Biochemist: A phenylalanine stands on a strand of our target, the addiction module toxin RelE from Methanobrevibacter, with a second phenylalanine and an isoleucine nearby. The binder facing it is a nanobody.

The target sequence is: MKKYKIQIIRKYKNYLDDLKKSNLSLQNQLCDKIKEIQKNPYKSKFKTIKNTDGCRRARSGDYRIIYFVERETIFITKIDLRKNIYKSNSNVKNFNNNIT

The starting nanobody is: EVQVVESGGGLVQPGGSLRLSCAASGFTFGDIEFNMGWYRQAPGNQHERVAIILSDGSTHYPDSVKGRFTISRDNAKNTGYLQMNSLKSEDTAVYYCAAKVFVDFVKTYWGQGTQVTVSS

This is the structural model for those sequences.
Amino acid sequence: MKKYKIQIIRKYKNYLDDLKKSNLSLQNQLCDKIKEIQKNPYKSKFKTIKNTDGCRRARSGDYRIIYFVERETIFITKIDLRKNIYKSNSNVKNFNNNIT
Amino acid sequence: EVQVVESGGGLVQPGGSLRLSCAASGFTFGDIEFNMGWYRQAPGNQHERVAIILSDGSTHYPDSVKGRFTISRDNAKNTGYLQMNSLKSEDTAVYYCAAKVFVDFVKTYWGQGTQVTVSS
């Protein structure tokens, strides 16, 4: 059975750590979904996202978890509400426009 | 804008060594999490990844180069490296670096390539 390592970027690792204190129920919900992703990141319900170099999304209530797989590591790159997950600023396109 | 630029290619004899550099601009190593890889392509072939360094510092190589090639990065110089030792004629190719930046969404930035020729 293939075992995947989970790596969460610092921003969202800190977010989850803060949730332990401010909203444990939500923290558990999101972490349970991450465990589900870890067991099989390629489940059909975890859809690929167009124009993102292989990113996939998982749904957890109103939240979305964005990740990609490299080697045997799953990189969690964004956790946010559905309404915010693809949000861009007023003069910038969707997806990765905030990298620079 | 984000860019990566390769340098250090050239002509080298079999058994020789060469170090390729991948200079990054538009983002700072250490400030942004990213994976970096080196790829090569010989005429008529598909490209092959020959090294990758993940954001946690771990490295991976295919059997064709394992033990001979070493990927590294230097945050102070904002530059990644591929040290290639014990070069063989089959290592002849154009070598590309790629930085996969994954803040919020993933984007991969490719260099223009640098030629490596291993010939007696």
């Amino acid at each position: 059975m293939k075992k995947y390592k989970i790596q969460i970027i610092r921003k969202y690792k800190n977010y989850l750590d803060d949730l332990k204190k401010s909203n444990l129920s939500l923290q558990n919900q999101l972490c349970d979904k991450i465990k589900e992703i870890q067991k099989n990141p390629y489940k059909s319900k975890f859809k690929t996202i167009k124009n993102t170099d292989g990113c996939r999304r998982a749904r957890s209530g109103d939240y979305r978890i964005i990740y990609f797989v490299e080697r045997e590591t799953i990189f969690i790159t964004k956790i946010d509400l559905r309404k915010n997950i693809y949000k861009s600023n007023s003069n910038v396109k969707n997806f990765n426009n905030n990298i620079t | 804008e984000v860019q990566v630029v390769e340098s250090g290619g050239g002509l080298v004899q079999p058994g020789g060594s060469l170090r390729l550099s991948c200079a990054a601009s538009g983002f700072t190593f250490g400030d942004i999490e990213f994976n970096m890889g080196w790829y090569r392509q010989a005429p008529g072939n598909q490209h092959e990844r020959v090294a990758i360094i993940l954001s946690d510092g771990s490295t991976h190589y295919p059997d064709s180069v394992k033990g001979r090639f070493t990927i590294s990065r230097d945050n102070a110089k904002n530059t990644g490296y591929l040290q290639m030792n014990s070069l063989k004629s089959e290592d002849t190719a154009v070598y590309y670096c790629a930085a996969k930046v994954f803040v919020d969404f993933v984007k991969t930035y490719w260099g223009q390539g640098t030629q490596v020729t291993v010939s007696s």

How do they meet?

Structural biologist: That residue is target Phe75, which forms a hydrophobic patch with Phe68 and Ile9. The nanobody's CDR loops cover the patch and reach the polar residues around it. Every structure and binding outcome here is computed, and nothing is measured. Numbering runs sequentially along each chain and follows no antibody convention.

Biochemist: Call the best design so far the parent. Binder Phe102 in CDR3 rests on that patch and on target Thr77. What does Phe102Gly do?

Structural biologist: It makes a far poorer predicted binder, with no reliable pose. Glycine has no side chain, so it presumably leaves the patch uncovered.

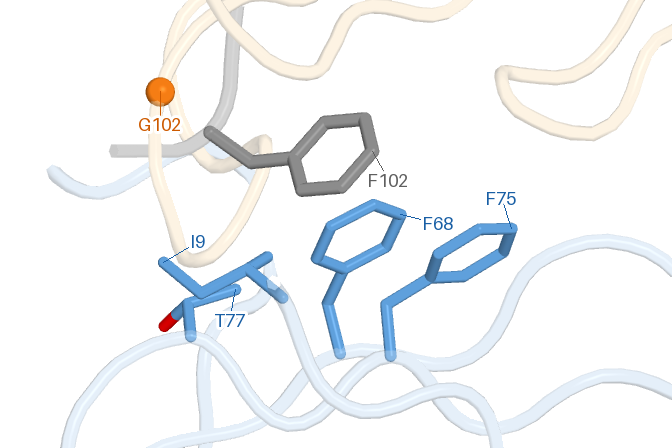
Phe102Gly is laid onto the parent's pose, with the old side chain gray, the new residue orange, and target Ile9, Phe68, Phe75 and Thr77 blue. In every panel, a dashed line is a polar contact in that particular model; the description keeps to bonds found in a majority of the models.

Biochemist: Binder His60 in CDR2 lies against target Arg71. What about His60Gln?

Structural biologist: Predicted binding is about the same, so the parent stays. Glutamine keeps that contact and adds a hydrogen bond to Arg71, apparently without net benefit.

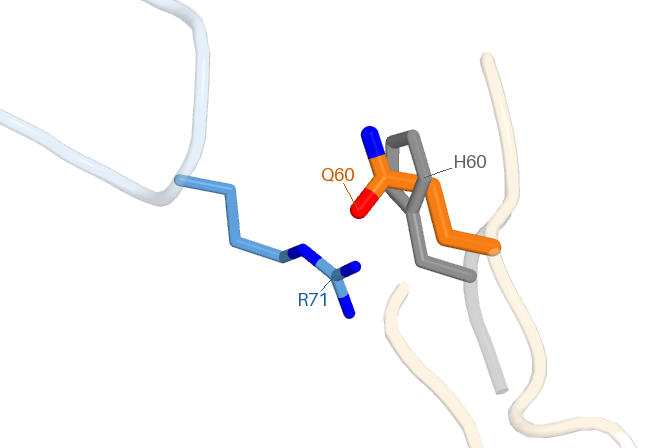
His60Gln is shown with target Arg71.

Biochemist: And Val101Ile, where the CDR3 valine touches target Ile99?

Structural biologist: This candidate is an equivalent predicted binder and isn't kept. Isoleucine finds no lasting contact, which suggests that touching Ile99 matters little.

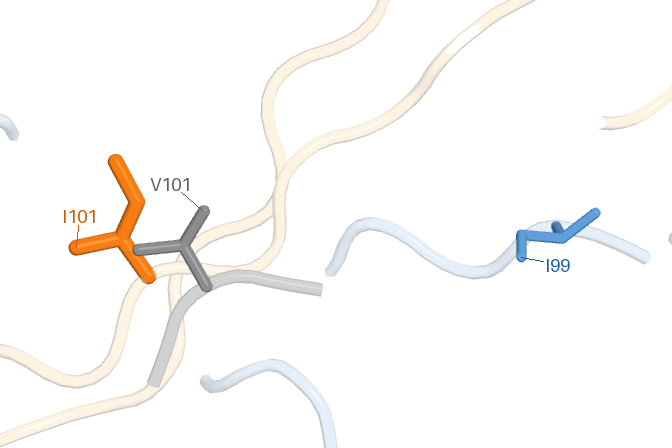
Val101Ile is shown with target Ile99.

Biochemist: Asp104 in CDR3 hydrogen-bonds through its backbone to target Thr77 and leans on Lys78. How does Asp104Tyr fare?

Structural biologist: It is a poorer predicted binder. No dependable pose emerges, so I can only infer that a bulky neutral ring suits the lysine's surroundings less than a small acid does.

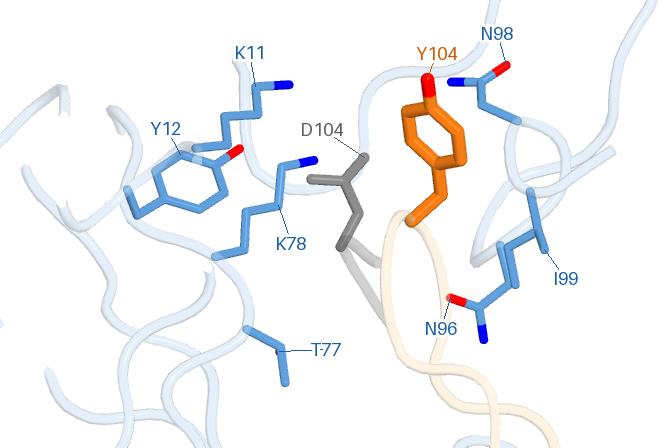
Asp104Tyr is laid onto the parent's pose near target Lys11, Tyr12, Thr77 and Lys78.

Biochemist: Its neighbour Phe105 sits against target Ile66 and Tyr86. What happens with Phe105Ile?

Structural biologist: Predicted binding hardly changes, and phenylalanine stays. Isoleucine has no steady partner and the pose shifts. Binder Asp104 loses its bond to target Thr77, while binder Val106 reaches that threonine and binder Lys100 bonds to the backbone of target Asp53. The gains may offset the losses.

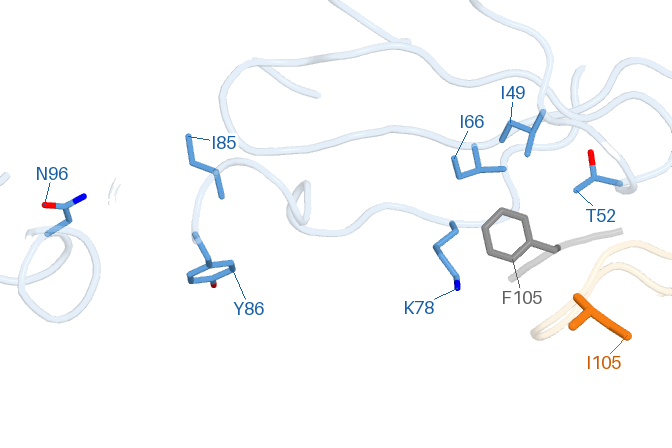
Phe105Ile is shown with target Ile49, Ile66, Ile85 and Tyr86.

Biochemist: Gly30 in CDR1 only grazes target Arg10. Does Gly30Asn matter?

Structural biologist: It is neither a better nor a poorer predicted binder, so glycine remains. The added side chain makes no consistent contact.

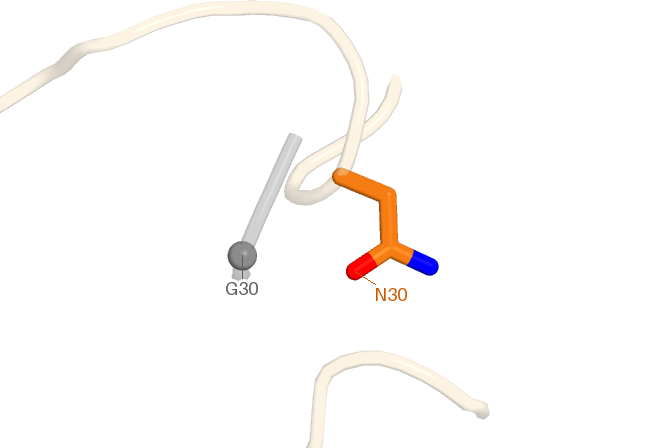
Gly30Asn is shown with no target residue close enough to draw.

Biochemist: Ser55 in CDR2 hydrogen-bonds to target Gln7. What about Ser55Val?

Structural biologist: The prediction is level with the parent, which stays. Valine just brushes target Gln7 and Phe75, and binder Asn35 comes off Phe75. The serine's hydrogen bond seems dispensable.

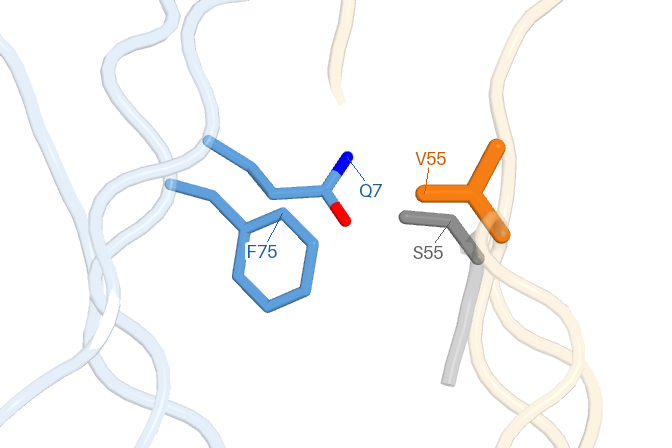
Ser55Val is shown with target Gln7 and Phe75.

Biochemist: In the parent, that CDR1 Asn35 still touches target Phe75. What does Asn35Lys give?

Structural biologist: A comparable predicted binder, which isn't carried forward. The pose shifts and lysine forms a salt bridge with target Glu70, while binder Arg49 loses its own bridge to that glutamate. Binder Glu33 also leaves target Ile9 and Arg10 for Phe75. It looks like an even exchange.

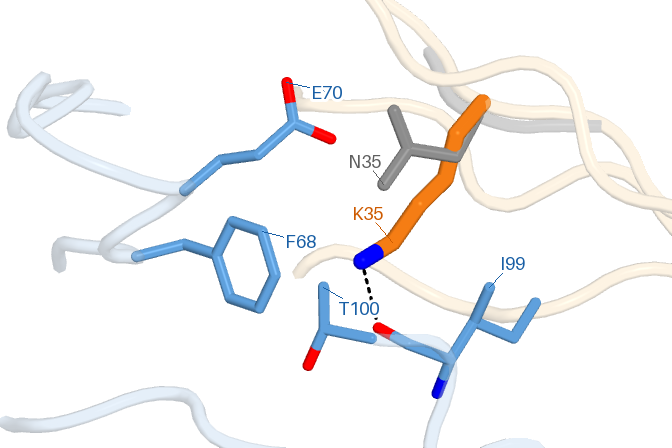
Asn35Lys is shown near target Phe68 and Glu70, with the parent laid onto the new pose.

Biochemist: Asp56 in CDR2 has a salt bridge with target Lys5. How does Asp56Tyr fare?

Structural biologist: It is a better predicted binder and becomes the parent. Tyrosine lies across target Lys5, Gln7, Thr73 and Phe75, and hydrogen-bonds to Thr73. Binder Lys100 gains a bond to the backbone of target Asp53, while binder Ser55 loses its bond to Gln7. A broad ring covering these strands is probably worth more than a salt bridge competing with water.

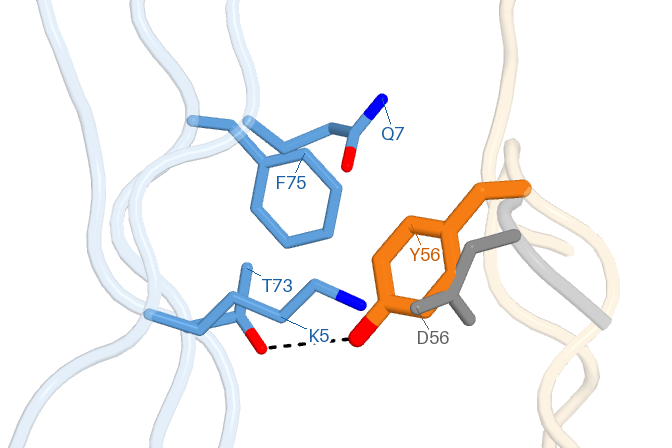
Asp56Tyr is shown with target Lys5, Gln7, Thr73 and Phe75.

Biochemist: In this parent, binder Asp104 has a salt bridge with target Lys78 and hydrogen bonds to Thr77 and Asn89. What about Asp104Leu?

Structural biologist: That candidate is a far poorer predicted binder, and its placement is uncertain. Leucine branches much as aspartate does, but its side chain offers neither charge nor hydrogen bonds, which this polar spot likely needs.

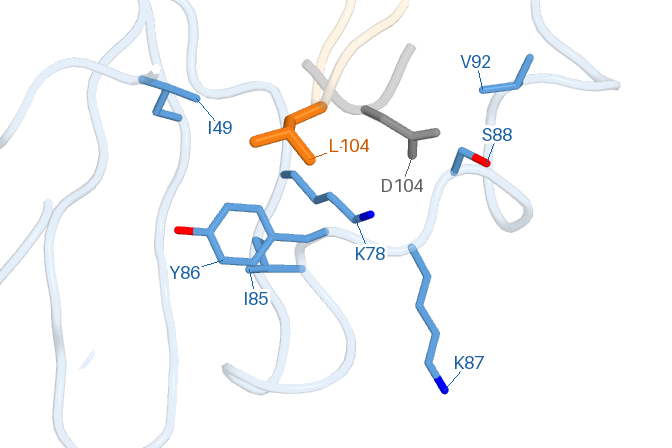
Asp104Leu is shown with target Ile49, Lys78, Ile85 and Tyr86.

Biochemist: Binder Ser55 now only skims target Gln7 and Phe75. And Ser55Ile?

Structural biologist: The result is a poorer predicted binder. Isoleucine settles against both, but binder Tyr56 loses its packing with target Lys5, Thr73 and Phe75. The neighbours may compete for one surface. Valine is tolerated beside Asp56, but it is also smaller, so size and context can't be separated.

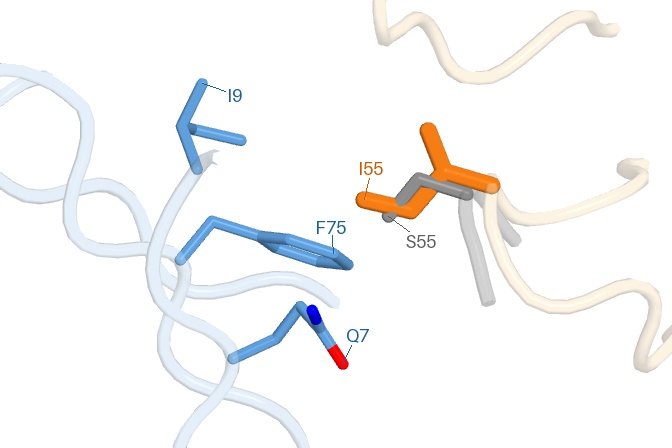
Ser55Ile is shown with target Gln7, Ile9 and Phe75.

Biochemist: Binder Phe102 still covers target Ile9, Phe68, Phe75 and Thr77. What does Phe102Met do?

Structural biologist: It gives a better predicted binder, carried forward along with Tyr56. Methionine touches the same residues, so the contacts alone don't explain the gain. Its flexible hydrophobic chain may fit more comfortably than a rigid ring.

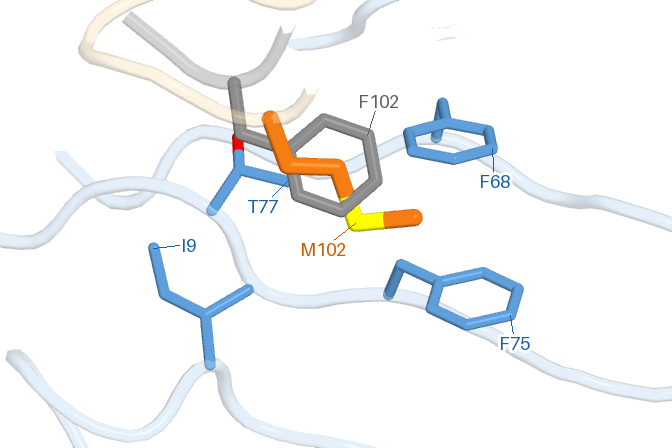
Phe102Met is shown with target Ile9, Phe68, Phe75 and Thr77.

Biochemist: Leu54 in CDR2 rests on target Phe75. How about Leu54Asn?

Structural biologist: The mutation makes a far poorer predicted binder, without a trustworthy pose. An amide of similar size probably gives up water for little return against the aromatic ring.

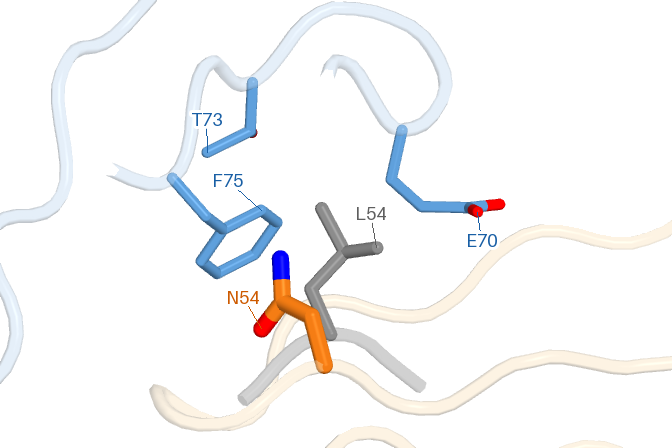
Leu54Asn is shown with target Glu70, Thr73 and Phe75.

Biochemist: And Met102Lys, replacing the binder methionine that lies on the patch and target Thr77?

Structural biologist: Predicted binding is far poorer, and no pose is convincing. Lysine is also long and flexible, but it would bury a charge on a nonpolar surface. Taken with glycine and phenylalanine, it suggests that this position needs hydrophobic bulk.

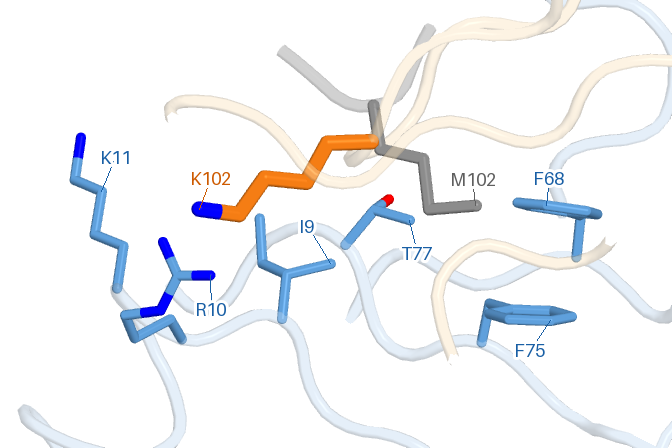
Met102Lys is laid onto the parent's pose near target Ile9, Phe68, Phe75 and Thr77.

Biochemist: Val106 in CDR3 contacts target Cys55 and Phe68. What happens with Val106Pro?

Structural biologist: We get a better predicted binder and a new parent. Proline keeps those contacts and adds target Thr77. Elsewhere, the backbone of binder Gly30 bonds to target Arg10, and binder Arg49 no longer sits close to the like charge of target Arg71. Proline may hold the loop in a suitable shape by restricting its backbone.

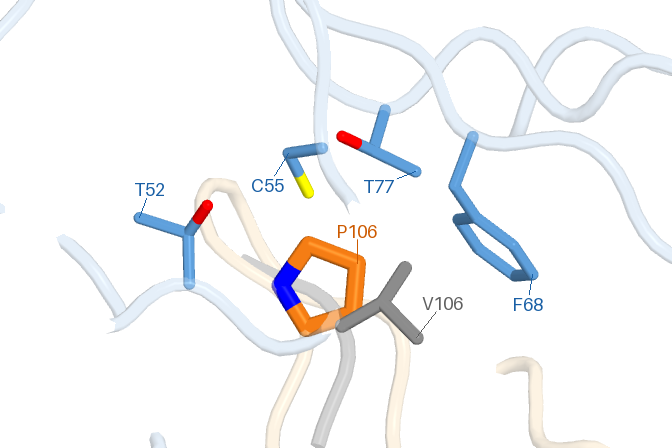
Val106Pro is shown with target Thr52, Cys55, Phe68 and Thr77.

Biochemist: Binder Asp104 now hydrogen-bonds to target Tyr12, pairs backbone to backbone with Thr77 and touches Lys78. What about Asp104Glu?

Structural biologist: It is a poorer predicted binder. Glutamate forms salt bridges with target Lys11 and Lys78, but loses the Tyr12 bond and the backbone pairing, though another bond to Thr77 survives. Alongside tyrosine and leucine, this suggests that short reach matters as well as charge.

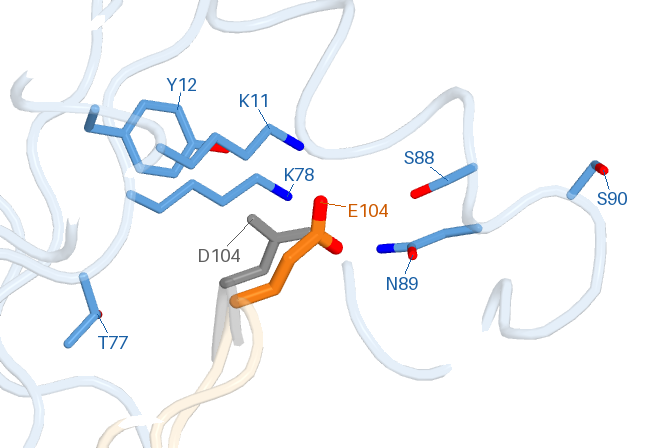
Asp104Glu is shown with target Lys11, Tyr12, Thr77 and Lys78.

Biochemist: Here binder Leu54 touches both target Glu70 and Phe75. How does Leu54Lys fare?

Structural biologist: This candidate is a far poorer predicted binder. The pose shifts, and lysine scarcely reaches Glu70. Binder Arg49 and Ile52 lose their contacts with that glutamate, and binder Tyr56 leaves target Lys5. As with asparagine, the likely cost is lost hydrophobic cover for Phe75, despite the nearby opposite charge.

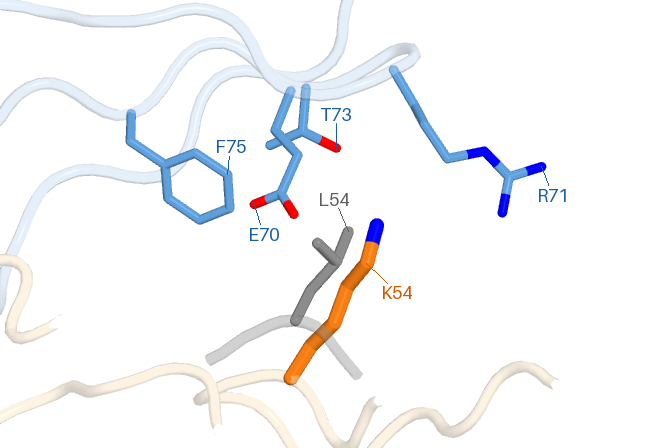
Leu54Lys is shown with target Glu70, Arg71, Thr73 and Phe75.

Biochemist: Lys107 in CDR3 has no regular partner on the target. And Lys107Arg?

Structural biologist: Predicted binding is essentially unchanged, so lysine stays. Arginine only brushes target Phe95. Binder His60 and Val103 gain contacts with target Glu72 and Ile9 respectively, while binder Gly30 loses its bond to Arg10, perhaps balancing out.

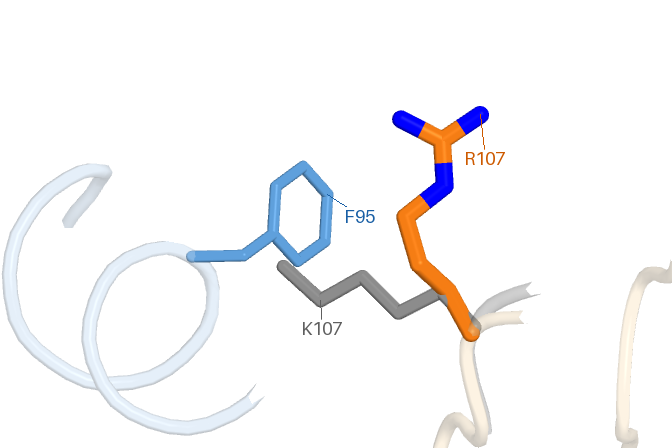
Lys107Arg is shown near target Phe95, with the parent laid onto the new pose.

Biochemist: Ile32 in CDR1 lightly touches target Arg10. What does Ile32Asn do?

Structural biologist: It yields a similar predicted binder and isn't kept. Asparagine makes no persistent contact, and the bond from binder Gly30 to Arg10 again disappears, so that bond probably contributes little.

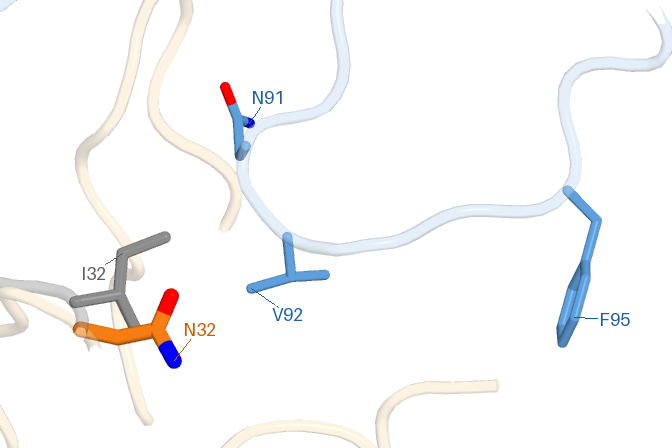
Ile32Asn is shown with target Asn91, Val92 and Phe95.

Biochemist: Which design is best overall?

Structural biologist: The one carrying Asp56Tyr, Phe102Met and Val106Pro. It is a far better predicted binder than the start, and its interface is modelled with confidence.

Its sequence is: EVQVVESGGGLVQPGGSLRLSCAASGFTFGDIEFNMGWYRQAPGNQHERVAIILSYGSTHYPDSVKGRFTISRDNAKNTGYLQMNSLKSEDTAVYYCAAKVMVDFPKTYWGQGTQVTVSS

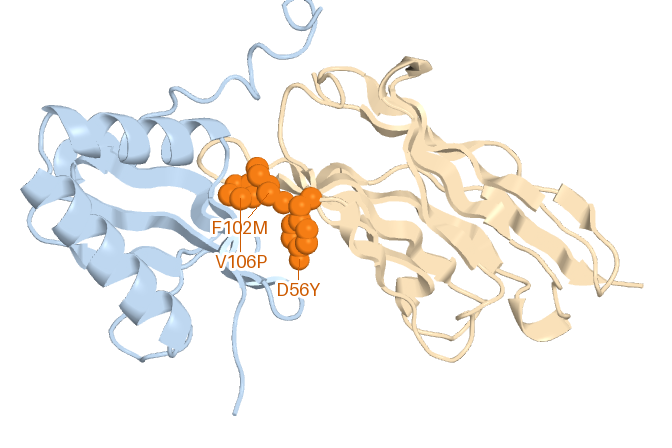
The whole final complex is shown with the target pale blue, the binder pale orange and the side chains that differ from the start as orange spheres.

Biochemist: So what does this target want from a binder?

Structural biologist: The predictions favor hydrophobic cover over target Ile9, Phe68 and Phe75. On the binder, that means methionine ahead of phenylalanine at 102, leucine at 54, tyrosine at 56 extending the cover toward target Lys5 and Thr73, and proline at 106 against target Cys55, Phe68 and Thr77. Beside the patch they favor a short acid, binder Asp104, bonded to target Tyr12 and Thr77. Binder positions 30, 32, 35, 60, 101, 105 and 107 each tolerate the one substitution tried, without gain.

They disfavor removing the side chain or adding lysine at 102, polar or charged residues at 54, longer or nonpolar ones at 104, and isoleucine at 55 beside Tyr56. An extra salt bridge or hydrogen bond is no assurance of better predicted binding, especially when it displaces contacts already in place.